# Reading an antibody interface with ThiS

ThiS is a small sulfur-carrier protein of thiamine biosynthesis, here from Burkholderiales. The binder is an antibody Fv, numbered sequentially along each chain.

Target sequence: MSTHIQIFLDDQALSLPAPLSLADLLQAHQRAPESVATALNGMFVAREARAQTQLAHGDAVLLFKAIVGG

Starting design: VH: EVQLVESGGGLVQPGGSLRLSCAASGFTLSNYDMHWVRQAPGKGLEWVASIYPPGDVTYYADSVKGRFTISADTSKNTAYLQMNSLRAEDTAVYYCARQEFREGSGFWLAYWGQGTLVTVSS VL: DIQMTQSPSSLSASVGDRVTITCRASQSIYRYLAWYQQKPGKAPKLLIYSADKLQSGVPSRFSGSRSGTDFTLTISSLQPEDFATYYCQQHRGKSGTFGEGTKVEIK

The target site spans two strands, including Gln6, Phe8 and Gln12 to Ser15, the acidic Asp10–Asp11 turn between them, and a stretch from Ala56 to Leu62. All structures and binding effects here are computed, not measured. Each design is made from, and compared with, the current lead, initially the starting design.

## Design 1

Heavy-chain Glu103, in CDR-H3, packs against target Leu14 and Ser15 and hydrogen-bonds to the Ser15 backbone. Is p.Glu103Gly predicted to bind better, worse or the same?

Result: Far worse, with no reliable pose. Glycine removes the side chain and adds flexibility, probably loosening the loop's hold on the strand.

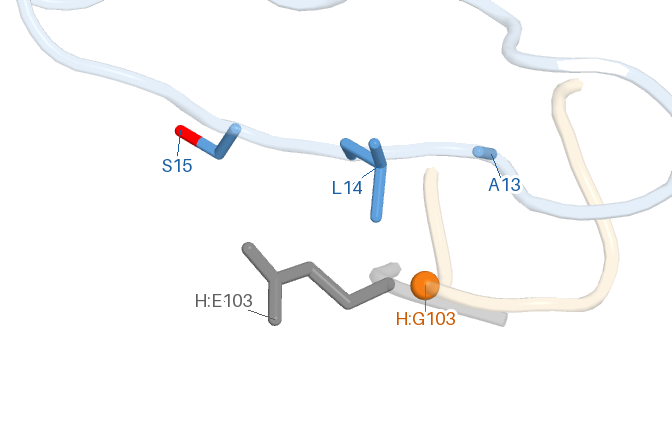
Heavy-chain p.Glu103Gly beside target Ala13, Leu14 and Ser15, with old side chains gray, new ones orange and target residues blue. Dashes in these pictures mark polar contacts in a single prediction; the text counts only contacts that most of the models share.

## Design 2

Heavy-chain Phe101 (CDR-H3) rests on target Gln6 and Ala13 to Ser15. Light-chain Tyr32 (CDR-L1) contacts target Phe8, Asp11 and Ala13 and hydrogen-bonds to the backbone from Asp11 to Ala13. Which predicted bin fits heavy-chain p.Phe101Val + light-chain p.Tyr32Phe: stronger, weaker or unchanged?

Result: Much weaker, and the placement is uncertain. Valine may be too short to replace the ring, but the two mutations cannot be separated here.

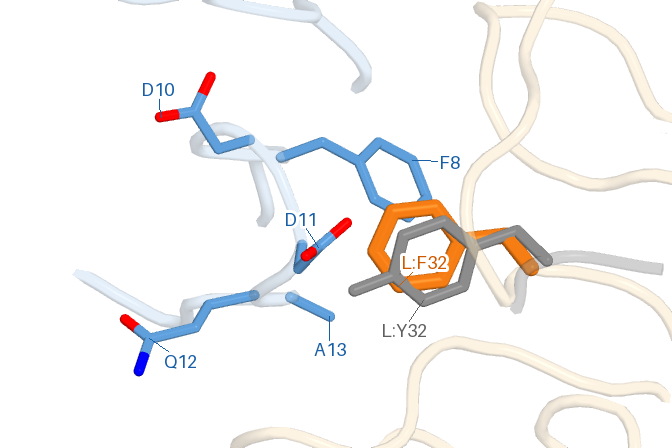
Light-chain p.Tyr32Phe with target Phe8 and Asp10 to Ala13.

## Design 3

Beside Tyr32's ring, light-chain His91 (CDR-L3) only grazes target Phe8. Does light-chain p.Tyr32Arg + p.His91Gln damage predicted binding?

Result: It does; binding suffers. Arg32 keeps Phe8 and hydrogen-bonds to the target Asp10 backbone but loses tyrosine's other contacts, while Gln91 still grazes Phe8. Light-chain Arg92 and Lys94 also lose contacts. A flexible, charged side chain may fit this surface less well than a ring.

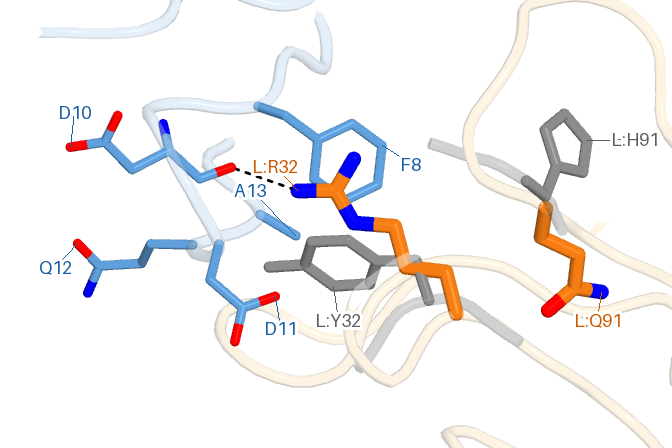
Light-chain p.Tyr32Arg + p.His91Gln with target Phe8 and Asp10 to Ala13.

## Design 4

Heavy-chain Asp33 (CDR-H1) packs and hydrogen-bonds with target His57; light-chain Tyr32 and His91 adjoin target Phe8. How does heavy-chain p.Asp33Asn + light-chain p.Tyr32Arg + p.His91Gln compare with the current lead?

Result: It is predicted to bind far more weakly, with no dependable pose. Only Asn33 distinguishes it from Design 3, suggesting that His57 prefers a carboxylate partner, at least in this background.

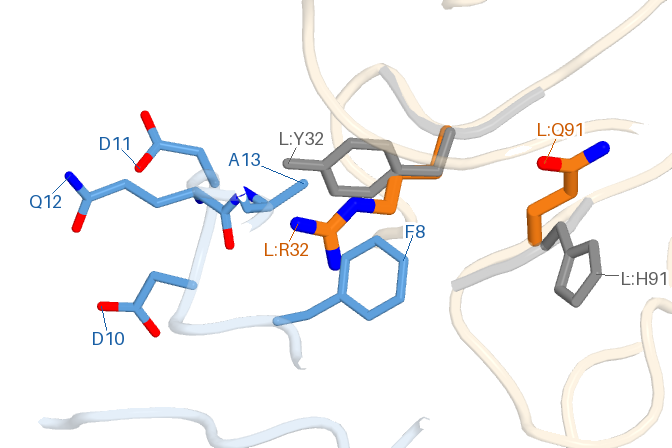
Light-chain p.Tyr32Arg + p.His91Gln overlaid on the lead's pose, with target Phe8 and Asp10 to Ala13.

## Design 5

Light-chain Tyr30 (CDR-L1) lies against target Asp10, Asp11 and Leu62. Light-chain Arg92 (CDR-L3) contacts target Phe8 and Leu62 and hydrogen-bonds to the Val61 backbone. Gain, loss or no change from p.Tyr30Arg + p.Arg92Asn?

Result: A predicted loss. Arg30 forms a salt bridge with Asp11, but Asn92 merely brushes target Phe8 and Gly58, and neither packs against Leu62. Uncovering this hydrophobic patch may outweigh the new charge pair.

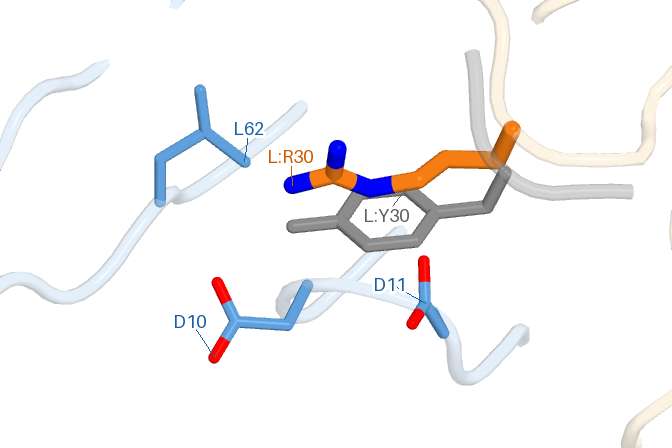
Light-chain p.Tyr30Arg with target Asp10, Asp11 and Leu62.

## Design 6

Light-chain Tyr32 and Arg92 both pack against target Phe8 and hydrogen-bond to the target backbone. Is p.Tyr32Asn + p.Arg92Thr predicted to bind better, worse or the same?

Result: Far worse, without a trustworthy pose. Two short polar residues probably leave Phe8 poorly covered, though their separate effects are unknown.

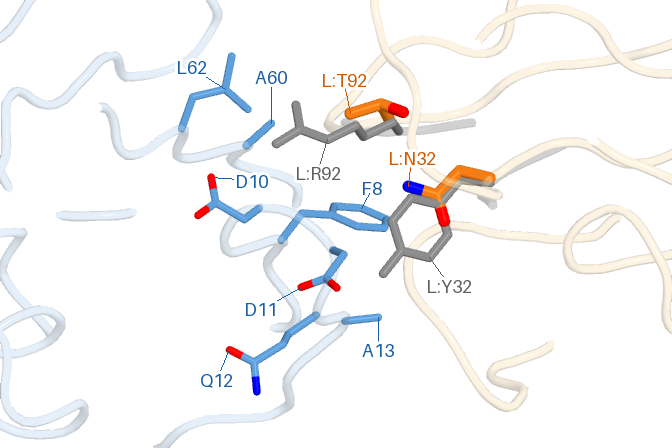
Light-chain p.Tyr32Asn + p.Arg92Thr overlaid on the lead's pose, with target Phe8, Asp10 to Ala13, Ala60 and Leu62.

## Design 7

Heavy-chain Gly106, in CDR-H3, only skims target Phe8 and Ala13. Does p.Gly106Ala belong with the stronger, weaker or unchanged binders?

Result: Much weaker in the prediction, with no settled pose. One added methyl group is enough, suggesting either a very tight space or a backbone shape that needs glycine.

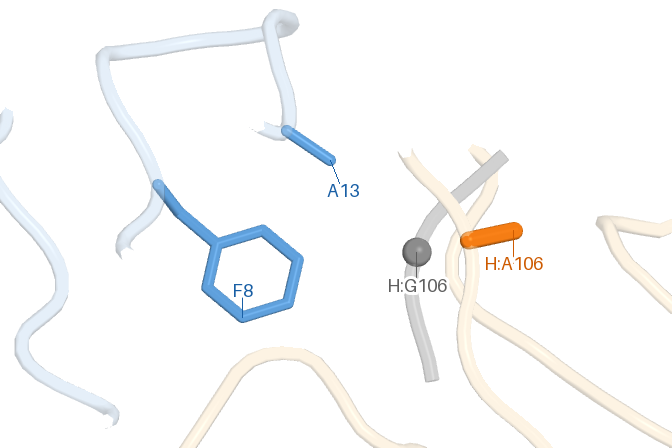
Heavy-chain p.Gly106Ala overlaid on the lead's pose, with target Phe8 and Ala13.

## Design 8

Heavy-chain Gly55 (CDR-H2) has no steady target contact, while light-chain Tyr32 supplies packing and hydrogen bonds around target Asp11 to Ala13. Does heavy-chain p.Gly55Gln + light-chain p.Tyr32Phe damage predicted binding?

Result: It doesn't; binding improves, and this becomes the current lead. Gln55 lightly touches target Thr3, Ile5, Ala18 and His57. Phe32 keeps the packing on Phe8, Asp11 and Ala13 without the hydrogen bonds, so the ring seems to be what matters. Neither mutation can claim the gain alone, but Val101 now looks the likelier problem in Design 2.

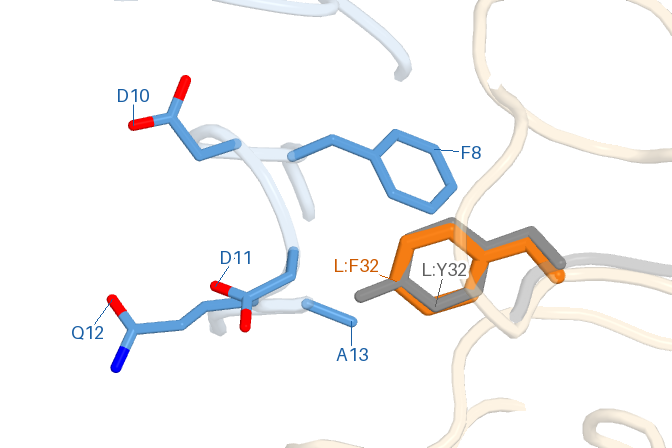
Light-chain p.Tyr32Phe with target Phe8 and Asp10 to Ala13.

## Design 9

Heavy-chain Gly106 skims target Phe8 and Ala13, which light-chain Phe32 covers along with Asp11. How does heavy-chain p.Gly106Leu + light-chain p.Phe32Val compare with the current lead?

Result: Modelled binding is far weaker, and the pose is unreliable. Leucine adds bulk where even alanine is poorly tolerated, and valine removes a ring; either could be responsible.

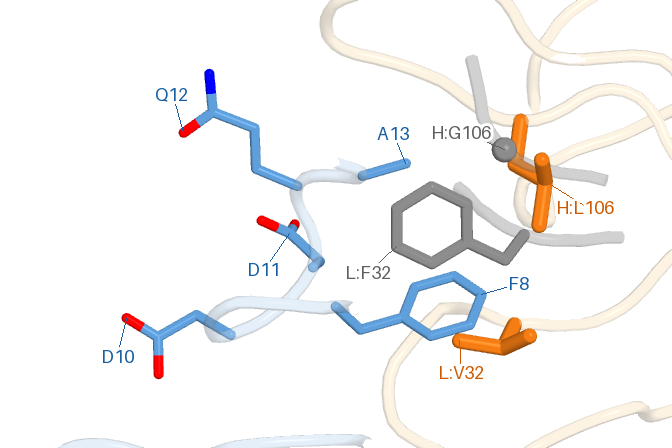
Light-chain p.Phe32Val and heavy-chain p.Gly106Leu with target Phe8 and Asp10 to Ala13.

## Design 10

Heavy-chain Phe101 covers target Gln6 and Ala13 to Ser15, and light-chain Phe32 covers Phe8, Asp11 and Ala13. Gain, loss or no change from heavy-chain p.Phe101Arg + light-chain p.Phe32Ser?

Result: A large predicted loss, with no convincing placement. Swapping both rings for polar side chains probably strips away much of the packing around Ala13.

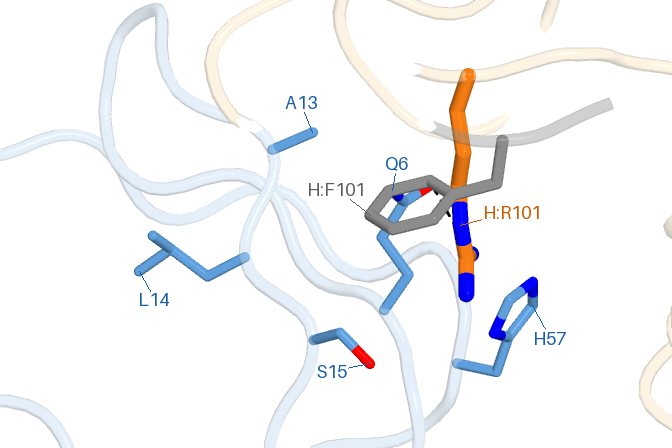
Heavy-chain p.Phe101Arg with target Gln6, Ala13 to Ser15 and His57.

## Design 11

Heavy-chain Glu103 holds target Leu14 and Ser15, and heavy-chain Gly106 lies near Phe8 and Ala13. Is p.Glu103Met + p.Gly106Trp predicted to bind better, worse or the same?

Result: Far worse, with the pose unresolved. Methionine lacks the carboxylate, and tryptophan probably crowds position 106, which alone could explain the decline.

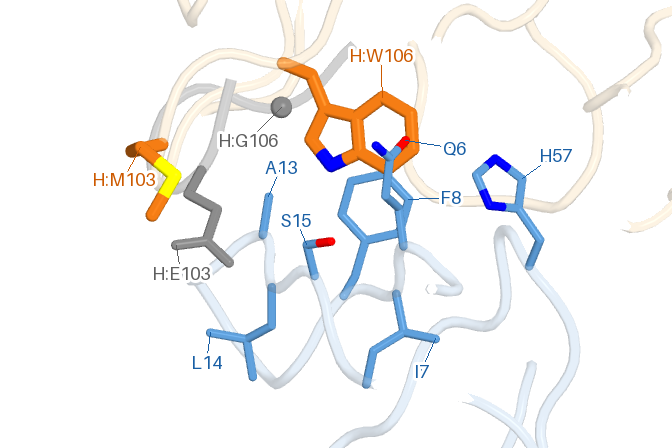
Heavy-chain p.Glu103Met + p.Gly106Trp with target Gln6 to Phe8, Ala13 to Ser15 and His57.

## Design 12

Heavy-chain Asp33 and Tyr52 (CDR-H2) both contact target His57, and Tyr52 hydrogen-bonds to the target His4 backbone. Light-chain Phe32 sits against Phe8, Asp11 and Ala13. Is heavy-chain p.Asp33Asn + p.Tyr52Asn + light-chain p.Phe32Tyr stronger, weaker or unchanged?

Result: Much weaker by prediction, with no credible pose. Tyr32 fits in the starting design, so suspicion falls on the two mutations around His57.

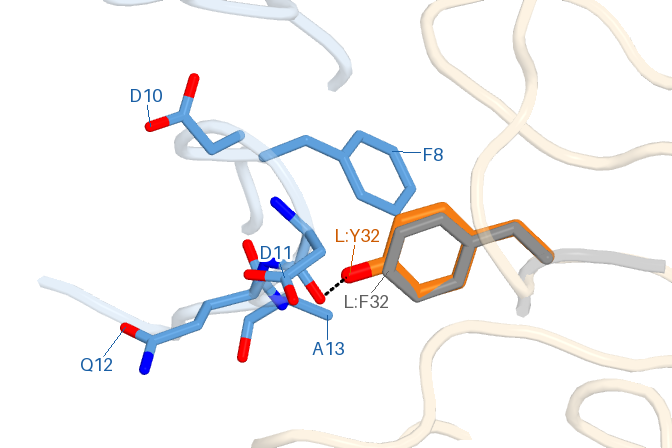
Light-chain p.Phe32Tyr with target Phe8 and Asp10 to Ala13.

## Design 13

Light-chain Lys94 (CDR-L3) forms a salt bridge with target Asp59 and a backbone-to-backbone hydrogen bond with Gly58. Does p.Lys94Arg damage predicted binding?

Result: It doesn't; binding improves, and Arg94 joins the current lead. Both interactions persist, so the contacts do not explain the gain. Arginine's broad guanidinium group may pair better with the carboxylate.

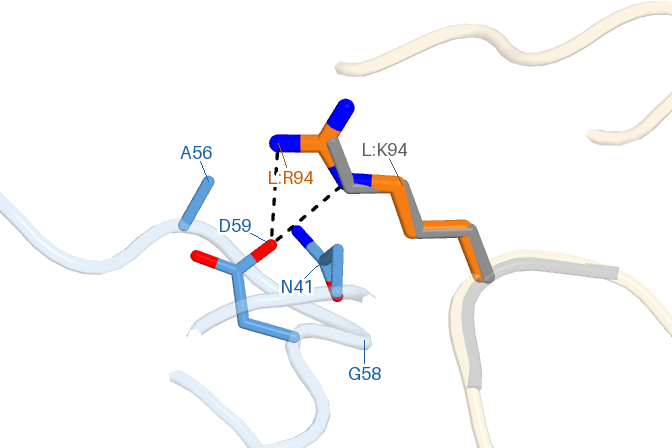
Light-chain p.Lys94Arg with target Asn41, Ala56, Gly58 and Asp59.

## Design 14

On the light chain, Tyr30 contacts target Asp10, Asp11 and Leu62, while Arg31 has no steady partner. Arg92 now packs against target Phe8 and hydrogen-bonds to the Asp10 and Val61 backbones. How does p.Tyr30Arg + p.Arg31Lys + p.Arg92Phe compare with the current lead?

Result: It is predicted to bind more tightly, and all three mutations carry forward. Arg30 keeps tyrosine's packing partners and adds a salt bridge to Asp11, which Lys31 grazes. Phe92 trades the hydrogen bonds for packing on target Phe8, Ala60 and Leu62, and heavy-chain Phe107 gains contact with Gly58. The contrast with Design 5 suggests this patch rewards hydrophobic cover, though no mutation is isolated.

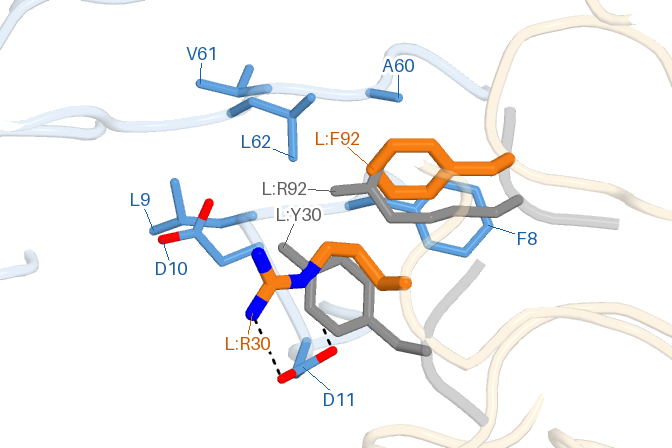
Light-chain p.Tyr30Arg + p.Arg92Phe with target Phe8 to Asp11 and Ala60 to Leu62.

## Design 15

Heavy-chain Phe101 spans target Gln6, Ala13, Leu14 and Ser15. Gain, loss or no change from p.Phe101Pro?

Result: A large predicted loss. Pro101 retains only a faint touch on Gln6, and small contact gains elsewhere do not compensate. As with valine and arginine, losing the broad aromatic face is a likely cause; proline may also distort the loop.

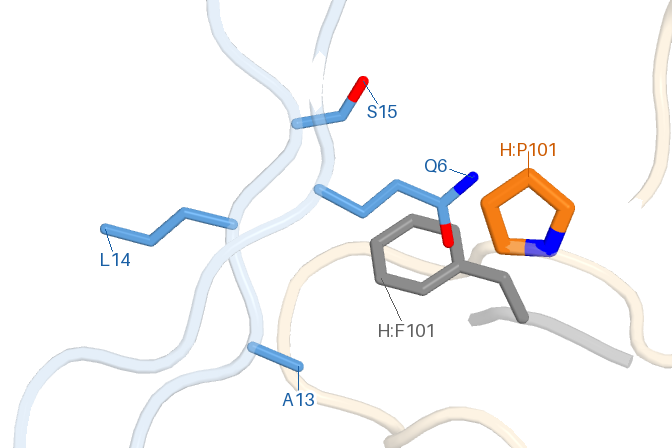
Heavy-chain p.Phe101Pro with target Gln6 and Ala13 to Ser15.

## What ThiS wants from a binder

Design 14 is the overall best, carrying heavy-chain p.Gly55Gln and light-chain p.Tyr30Arg + p.Arg31Lys + p.Tyr32Phe + p.Arg92Phe + p.Lys94Arg. It has a confidently modelled interface and is predicted to bind far better than the starting design.

Final sequence: VH: EVQLVESGGGLVQPGGSLRLSCAASGFTLSNYDMHWVRQAPGKGLEWVASIYPPQDVTYYADSVKGRFTISADTSKNTAYLQMNSLRAEDTAVYYCARQEFREGSGFWLAYWGQGTLVTVSS VL: DIQMTQSPSSLSASVGDRVTITCRASQSIRKFLAWYQQKPGKAPKLLIYSADKLQSGVPSRFSGSRSGTDFTLTISSLQPEDFATYYCQQHFGRSGTFGEGTKVEIK

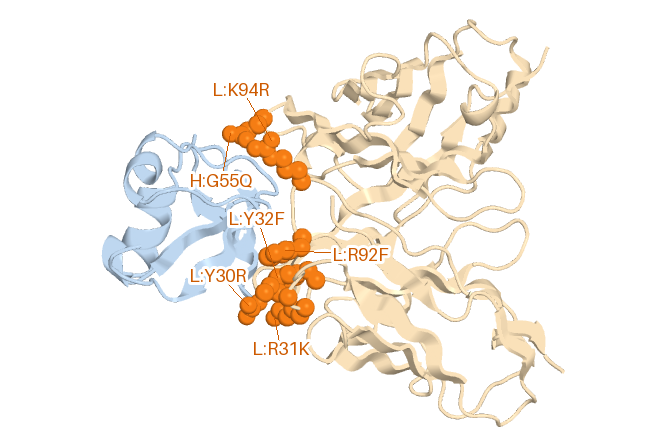
The final complex, with the target pale blue, the binder pale orange and side chains that differ from the start as orange spheres.

The predictions favor aromatic cover over the target's strands: heavy-chain Phe101 across Gln6 and Ala13 to Ser15, with light-chain Phe32 and Phe92 and the unmutated heavy-chain Phe107 around Phe8. At the acidic edges, they favor light-chain Arg94 facing Asp59 and, alongside Phe92, Arg30 facing Asp11.

They also favor keeping heavy-chain Glu103 against target Ser15, Asp33 and Tyr52 around His57, and glycine at 106. Heavy-chain Gly104 and Tyr59 add backbone-directed hydrogen bonds but are untested. The changes to avoid, judging by these predictions, are any side chain at heavy-chain 106, loss of the ring at heavy-chain 101 or light-chain 32, loss of the heavy-chain carboxylates at 33 and 103, and short polar residues at light-chain 92.